Client: The target is a DUF1330 domain-containing protein from unclassified Alphaproteobacteria.

Target sequence: MKRYTTAALAALAGAAIGGLTVQAIHAQAKPPVAYHIAEIDVANEDVFSKQWVPKADETVIASGGVYLVRSTNIERIEGAAPKRLLITKWDNIDKLTAWRVSEAYLKTLPLLDKAAKSVRSYAVEGVN

Starting minibinder: GFLKVLYEMKGEFSKRTVRDQLEFYLRRYAKRNGLPNEEAAIEALPADDQARLRGLVAYVEENS

Co-folded model of the target and the binder:
Amino acid sequence: MKRYTTAALAALAGAAIGGLTVQAIHAQAKPPVAYHIAEIDVANEDVFSKQWVPKADETVIASGGVYLVRSTNIERIEGAAPKRLLITKWDNIDKLTAWRVSEAYLKTLPLLDKAAKSVRSYAVEGVN
Amino acid sequence: GFLKVLYEMKGEFSKRTVRDQLEFYLRRYAKRNGLPNEEAAIEALPADDQARLRGLVAYVEENS
Repeated sequence: MKRYTTAALAALAGAAIGGLTVQAIHAQAKPPVAYHIAEIDVANEDVFSKQWVPKADETVIASGGVYLVRSTNIERIEGAAPKRLLITKWDNIDKLTAWRVSEAYLKTLPLLDKAAKSVRSYAVEGVN
Repeated sequence: GFLKVLYEMKGEFSKRTVRDQLEFYLRRYAKRNGLPNEEAAIEALPADDQARLRGLVAYVEENS
């Protein structure tokens, strides 16, 4: 793990005057969709399926995410395949990030730690 | 925010889990704010969050 240094405070004074409409806002390109992918090796199925999943699902729904995949039926083609795959879709990487660092989601993580032997998760933007 | 919650809950996770959440947060903070790296992100944090970050790092590294 990188060692962190004493941080310098960056103070930004936003002087934007309210009521000004900028054309850049209206011309802003739609950001790409984003996917959160979790590869999970489950050790305790009861804790995983009965405790963690219902609570994690609540956080996804509340934050605007949608499950695309939740499966243990994975057909390996090349290389190692995970034992379980979860994929959620988000309107953009910022919405995915907000969910993933939310208090509601963090409160579920002790259950996942208890249920899983290992977790690999990552976020990726889709093609727009 | 995130650092406050993670700091308060750090004893409820494995140290690896704390490290992974923290590193993800800092990378996203840097990218969202146009900063070049995690060190710059740390320097941009409010003072309270910098203190929490130092406590989180100490927690993660104490069992190494």

Consultant: All structures and binding outcomes here are computed predictions, not laboratory measurements.

Client: The binder's Val5 rests against the target's Glu103 and Leu106. Would V5W be a gain or a loss for binding?

Consultant: Neither, by prediction, so the starting design remains the incumbent, our best so far. Trp5 hydrogen-bonds to Glu103 but leaves Leu106, plausibly an even trade.

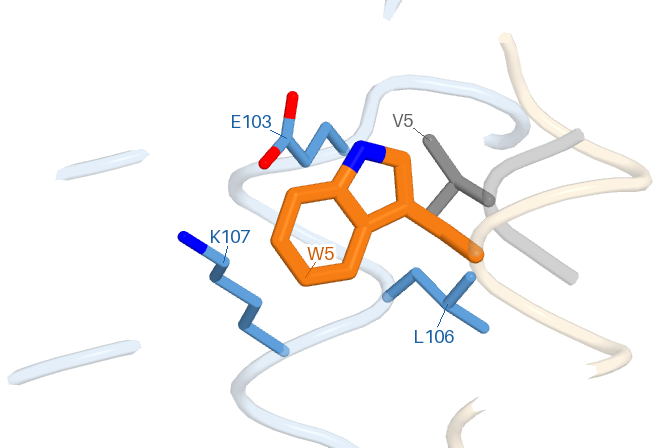
V5W beside target Glu103, Leu106 and Lys107, with the old side chain gray, the new one orange and target residues blue. These views use one predicted model apiece and draw its polar contacts as dashes; some don't hold up in repeat predictions, and the text doesn't count them.

Client: Binder Lys10 has no lasting target contact, and Arg32 only grazes the target's Asp94. Is binding lower or higher after K10R/R32A?

Consultant: Higher, in the model, and this mutant becomes the incumbent. Neither new residue holds the target, but the binder shifts: its Thr17 gains target Leu109, while its Phe24 leaves target Thr97. The benefit may be indirect, and neither swap can be credited alone.

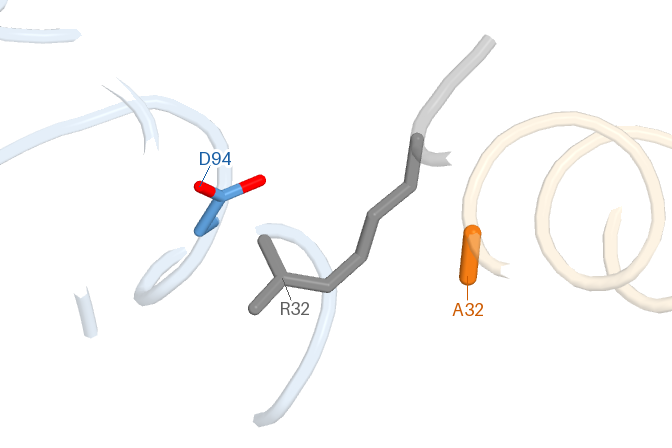
R32A with the target's Asp94.

Client: Binder Glu12 lies against target Pro110, while binder Gln21 hydrogen-bonds to target Arg100 and touches Leu109. Does E12A/Q21K push affinity up or down?

Consultant: Predicted affinity goes far down. Ala12 keeps Pro110, and Lys21 touches target Leu106 and Leu109 without bonding to Arg100. The binder also loses Ser14's backbone bond to target Asp113 and Thr17's packing. A positive lysine may be unwelcome near Arg100, though either swap could contribute.

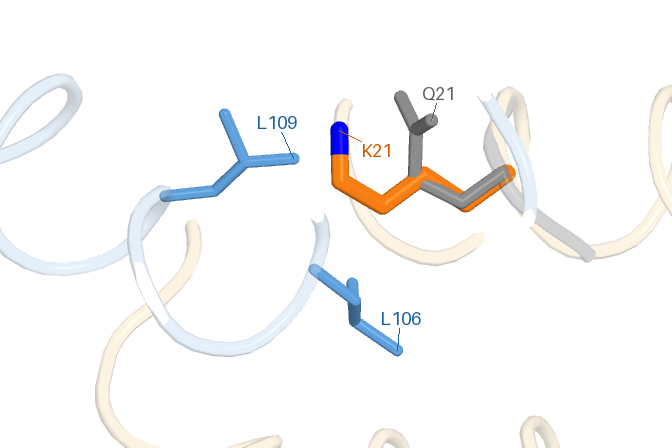
Q21K with target Leu106 and Leu109, the old binder overlaid on the new pose.

Client: Binder Thr17 touches target Leu109 and Asp113, hydrogen-bonding to the latter. Estimate whether T17N improves, impairs or maintains binding.

Consultant: It is expected to impair binding severely. Asn17 keeps both interactions with Asp113 but loses Leu109, suggesting that threonine's methyl group supplies packing that a polar amide cannot.

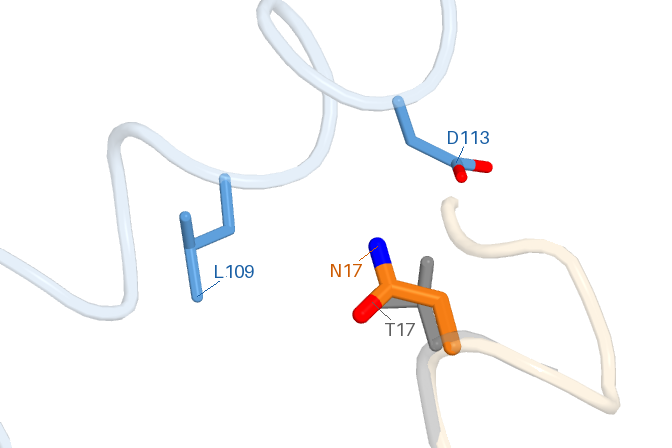
T17N with target Leu109 and Asp113, the old binder overlaid on the new pose.

Client: Binder Leu6 meets target Leu106, and binder Tyr25 meets target Val101. Is L6Y/Y25F neutral for binding?

Consultant: No, it is predicted to be detrimental. Tyr6 keeps Leu106, but Phe25 now meets target Ala13 and Ile17 instead of Val101, and binder Phe13 loses Leu106. A ring at position 6 may disturb neighboring packing, though the two effects are entangled.

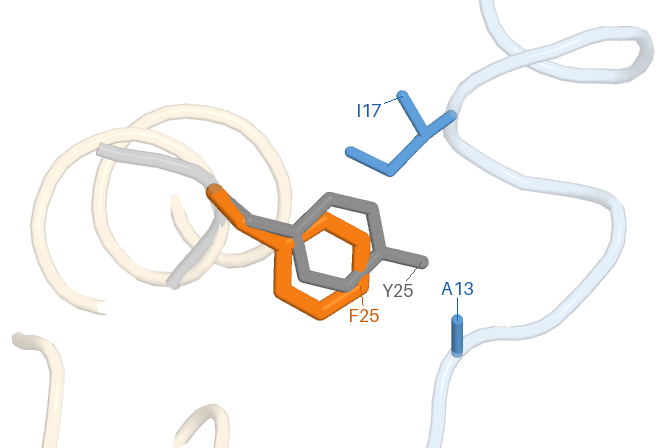
Y25F with target Ala13 and Ile17, the old binder overlaid on the new pose.

Client: Binder Lys15 makes no consistent target contact. True or false: K15L binds less well than the incumbent.

Consultant: False; it is predicted to bind better and joins K10R/R32A in the incumbent. Leu15 also stays off the target, and binder Thr17 loses its packing against target Asp113, so the contacts don't explain the gain.

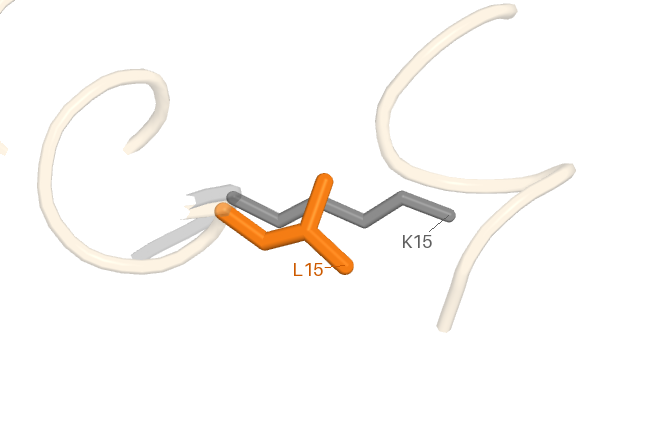
K15L, with no target residue near enough to draw.

Client: Binder Phe2 sits against target Val101 and Leu106. Would F2W be a gain or a loss?

Consultant: Neither, as modelled. Trp2 keeps both and hydrogen-bonds to Val101's backbone. That may be offset as binder Gly1 loses its backbone bond to target Glu103, and binder Arg28 its salt bridge to target Asp94.

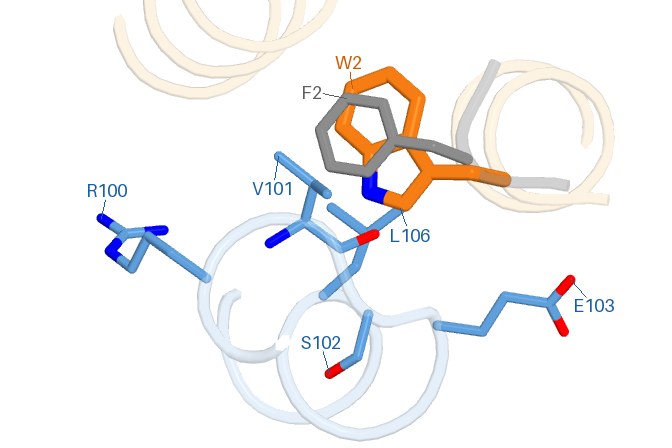
F2W among target Arg100, Val101, Ser102, Glu103 and Leu106.

Client: Binder Val5 now touches target Glu103, Leu106 and Lys107, and binder Ser14 hydrogen-bonds to target Asp113 through backbone and side chain. Is binding lower or higher after V5W/S14Y?

Consultant: Lower, by prediction. Tyr14 still bonds to Asp113, but Trp5 lies against target Ser102 and Glu103, and binder Gly1 loses its bond. Leaving Leu106 and Lys107 may cost something here, although V5W alone is neutral in the starting design.

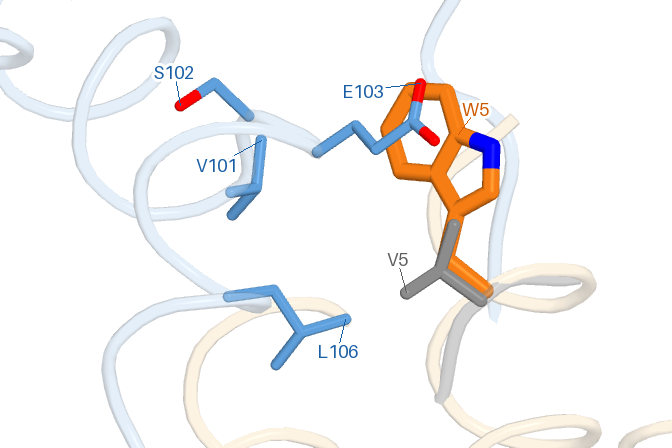
V5W with target Val101, Ser102, Glu103 and Leu106, the old binder overlaid on the new pose.

Client: Binder Met9 and Glu12 touch target Lys107 and Pro110, respectively. Which way does M9V/E12M push affinity?

Consultant: Sharply down, in the model. Met12 keeps Pro110, but Val9 loses touch with the target, and binder Thr17 leaves target Leu109. Valine is probably too short to replace methionine, though neither swap is isolated.

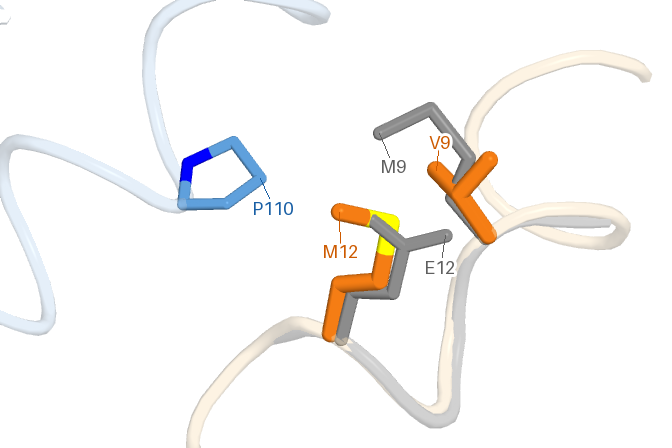
M9V/E12M with target Pro110, the old binder overlaid on the new pose.

Client: Binder Leu6 rests on target Leu106. Does L6F improve, impair or maintain binding?

Consultant: The prediction is that it impairs binding. Phe6 still touches Leu106, but the pose shifts and binder Gly1 loses target Glu103. Together with the Tyr6 mutant, this suggests that rings fit here less well than leucine.

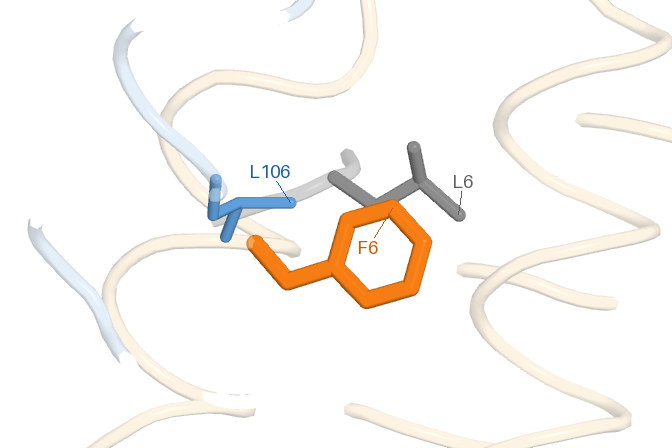
L6F beside the target's Leu106.

Client: Binder Phe2 contacts target Val101 and Leu106, while binder Gln21 bonds to target Arg100 and touches Leu109. Is F2L/Q21I neutral?

Consultant: No, its computed effect is strongly detrimental. Leu2 keeps both partners. Ile21 touches Leu106 and Leu109, but its side chain cannot hydrogen-bond to Arg100, and binder Thr17 loses Leu109. Both mutants lacking Gln21 fare badly, which implicates its amide, though each carries another swap.

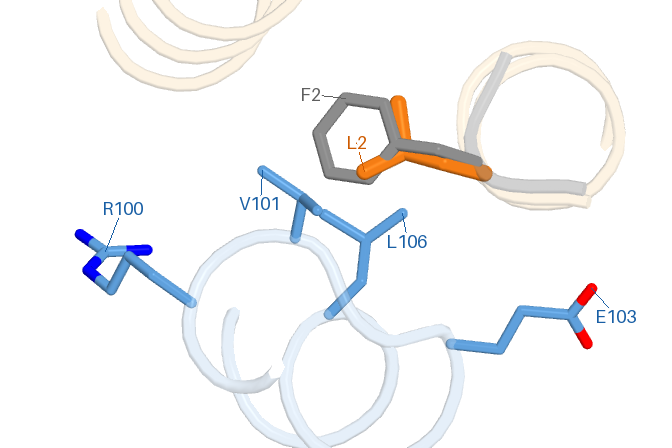
F2L among target Arg100, Val101, Glu103 and Leu106.

Client: Binder Arg28 forms a salt bridge with target Asp94, and both touches and hydrogen-bonds to target Thr97. True or false: R28P weakens binding.

Consultant: False; predicted binding is about as good. Pro28 lies against target Thr97 and Val101, while binder Lys31 takes over the salt bridge, perhaps offsetting proline's usual cost in a helix.

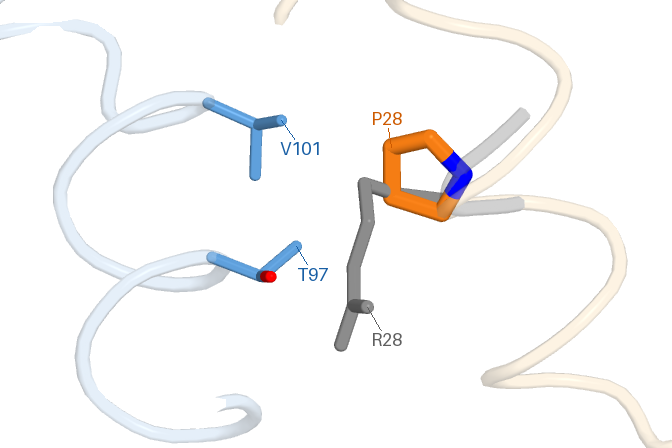
R28P with target Thr97 and Val101, the old binder overlaid on the new pose.

Client: Binder Arg16 has no regular partner on the target. Is R16Y a gain or a loss?

Consultant: Neither, by prediction. Tyr16 finds no steady partner either, which probably explains the tolerance. Binder Arg28's salt bridge disappears without evident cost.

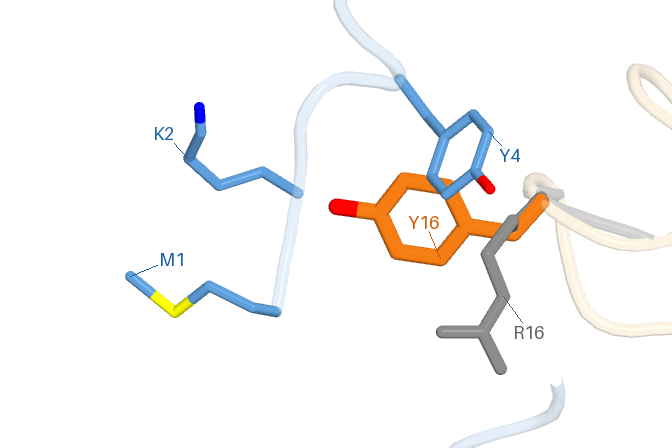
R16Y with target Met1, Lys2 and Tyr4, the old binder overlaid on the new pose.

Client: Binder Ser14 hydrogen-bonds to target Asp113. Is binding lower or higher after S14Y alone?

Consultant: Essentially the same, as modelled. Tyr14 keeps its own backbone bond to Asp113, leans against that residue and bonds to its backbone. The binder's main chain may matter more here than its side chain.

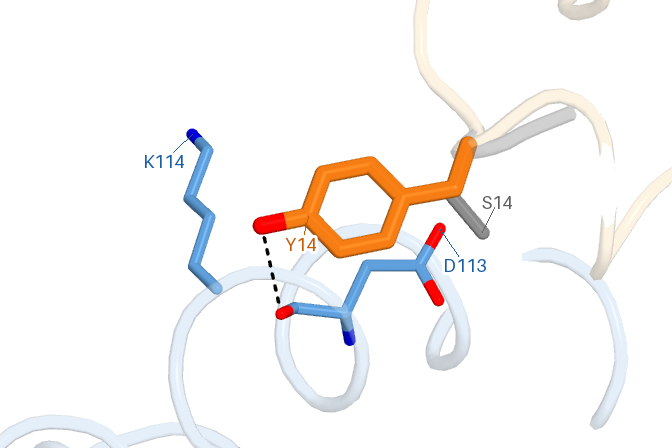
S14Y beside target Asp113 and Lys114.

Client: Binder Ala32 just brushes target Leu12. Does A32S push affinity up or down?

Consultant: Neither direction, the model suggests. The pose holds and Ser32 merely grazes target Asp94, probably too lightly to matter.

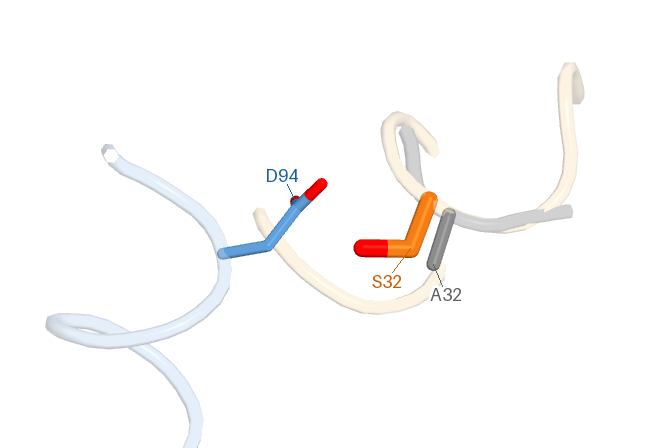
A32S with target Asp94, the old binder overlaid on the new pose.

Client: Binder Val5 nestles among target Glu103, Leu106 and Lys107. Estimate whether V5R improves, impairs or maintains binding.

Consultant: It is expected to impair it. Arg5 keeps those contacts and adds a salt bridge to Glu103, but brings positive charge close to Lys107. That repulsion may outweigh the new attraction.

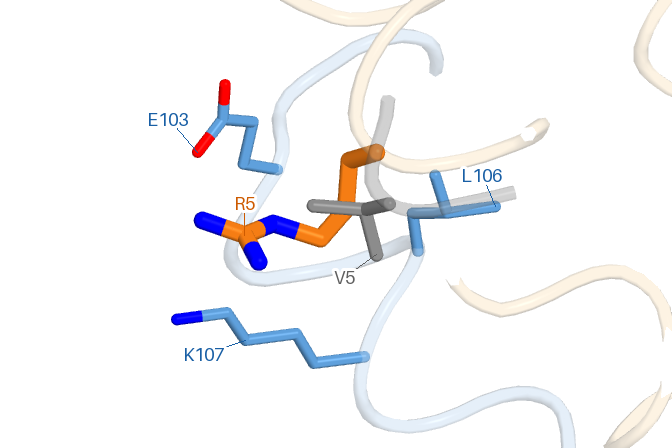
V5R among target Glu103, Leu106 and Lys107.

Client: Binder Arg28 engages target Asp94 and Thr97. Is R28A neutral?

Consultant: No, it is predicted to be beneficial, and the incumbent takes it on. Ala28 only skims target Thr97 and Val101, while binder Met9 gains target Pro110 and binder Gln21 gains target Leu106. Those contacts also appear in neutral mutants, so they are not the whole explanation. Alanine may let the helix settle without the strain of proline.

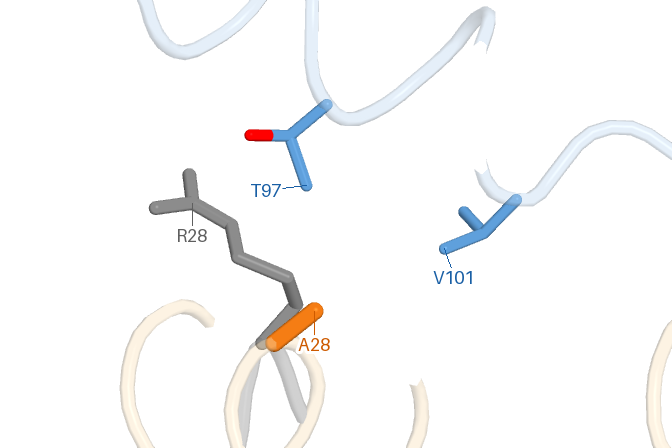
R28A with target Thr97 and Val101, the old binder overlaid on the new pose.

Client: Binder Phe2 still lies against target Val101 and Leu106. True or false: F2T binds less well than the incumbent.

Consultant: False; modelled binding is about equal, and the incumbent stays. Thr2 touches Leu106 and hydrogen-bonds to Val101's backbone, perhaps compensating as binder Val5 and Phe13 lose Leu106.

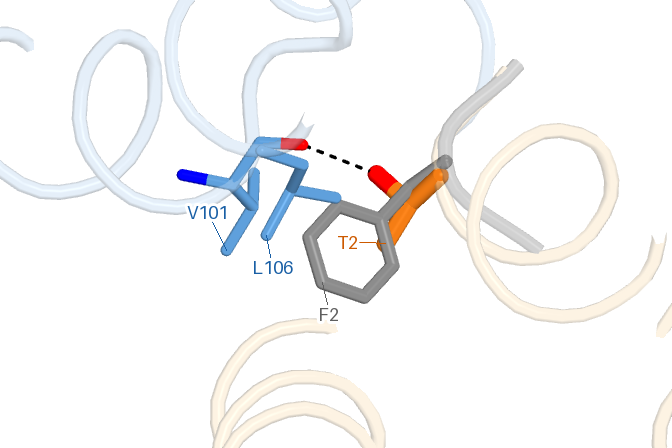
F2T with target Val101 and Leu106, the old binder overlaid on the new pose.

Client: Which design ranks best overall?

Consultant: The K10R/K15L/R28A/R32A mutant, which has a confidently modelled interface and is predicted to bind far better than the start.

Its sequence: GFLKVLYEMRGEFSLRTVRDQLEFYLRAYAKANGLPNEEAAIEALPADDQARLRGLVAYVEENS

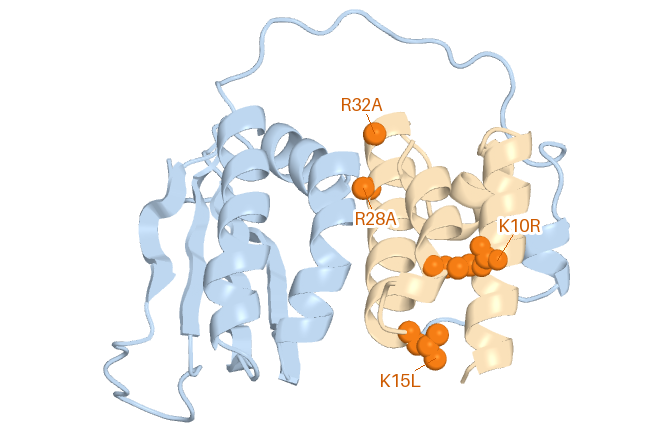
The whole final complex, with the target pale blue, the binder pale orange and side chains that differ from the start as orange spheres.

Client: What does this target want from a binder?

Consultant: The predictions favor hydrophobic cover for the target's Val101, Leu106, Leu109 and Pro110, supplied by binder Phe2, Val5, Leu6, Met9, Phe13, Phe24 and Tyr25. Alongside that, they favor hydrogen bonds from binder Gln21 to target Arg100, and from binder Thr17 and the backbone at 14 to target Asp113. Threonine at 17 also reaches Leu109, a contact missing in every severe predicted loss. The best design additionally meets the target's N-terminal stretch, including a salt bridge from binder Glu38 to target Lys2, but no swap tests those contacts.

On the binder, the predictions prefer leucine at 15 and alanine at 28, and tolerate variety at 2, 14, 16 and 32. They disfavor arginine at 5, aromatic rings at 6 and asparagine at 17 and, judging only from paired swaps, shortening Met9 or replacing Gln21.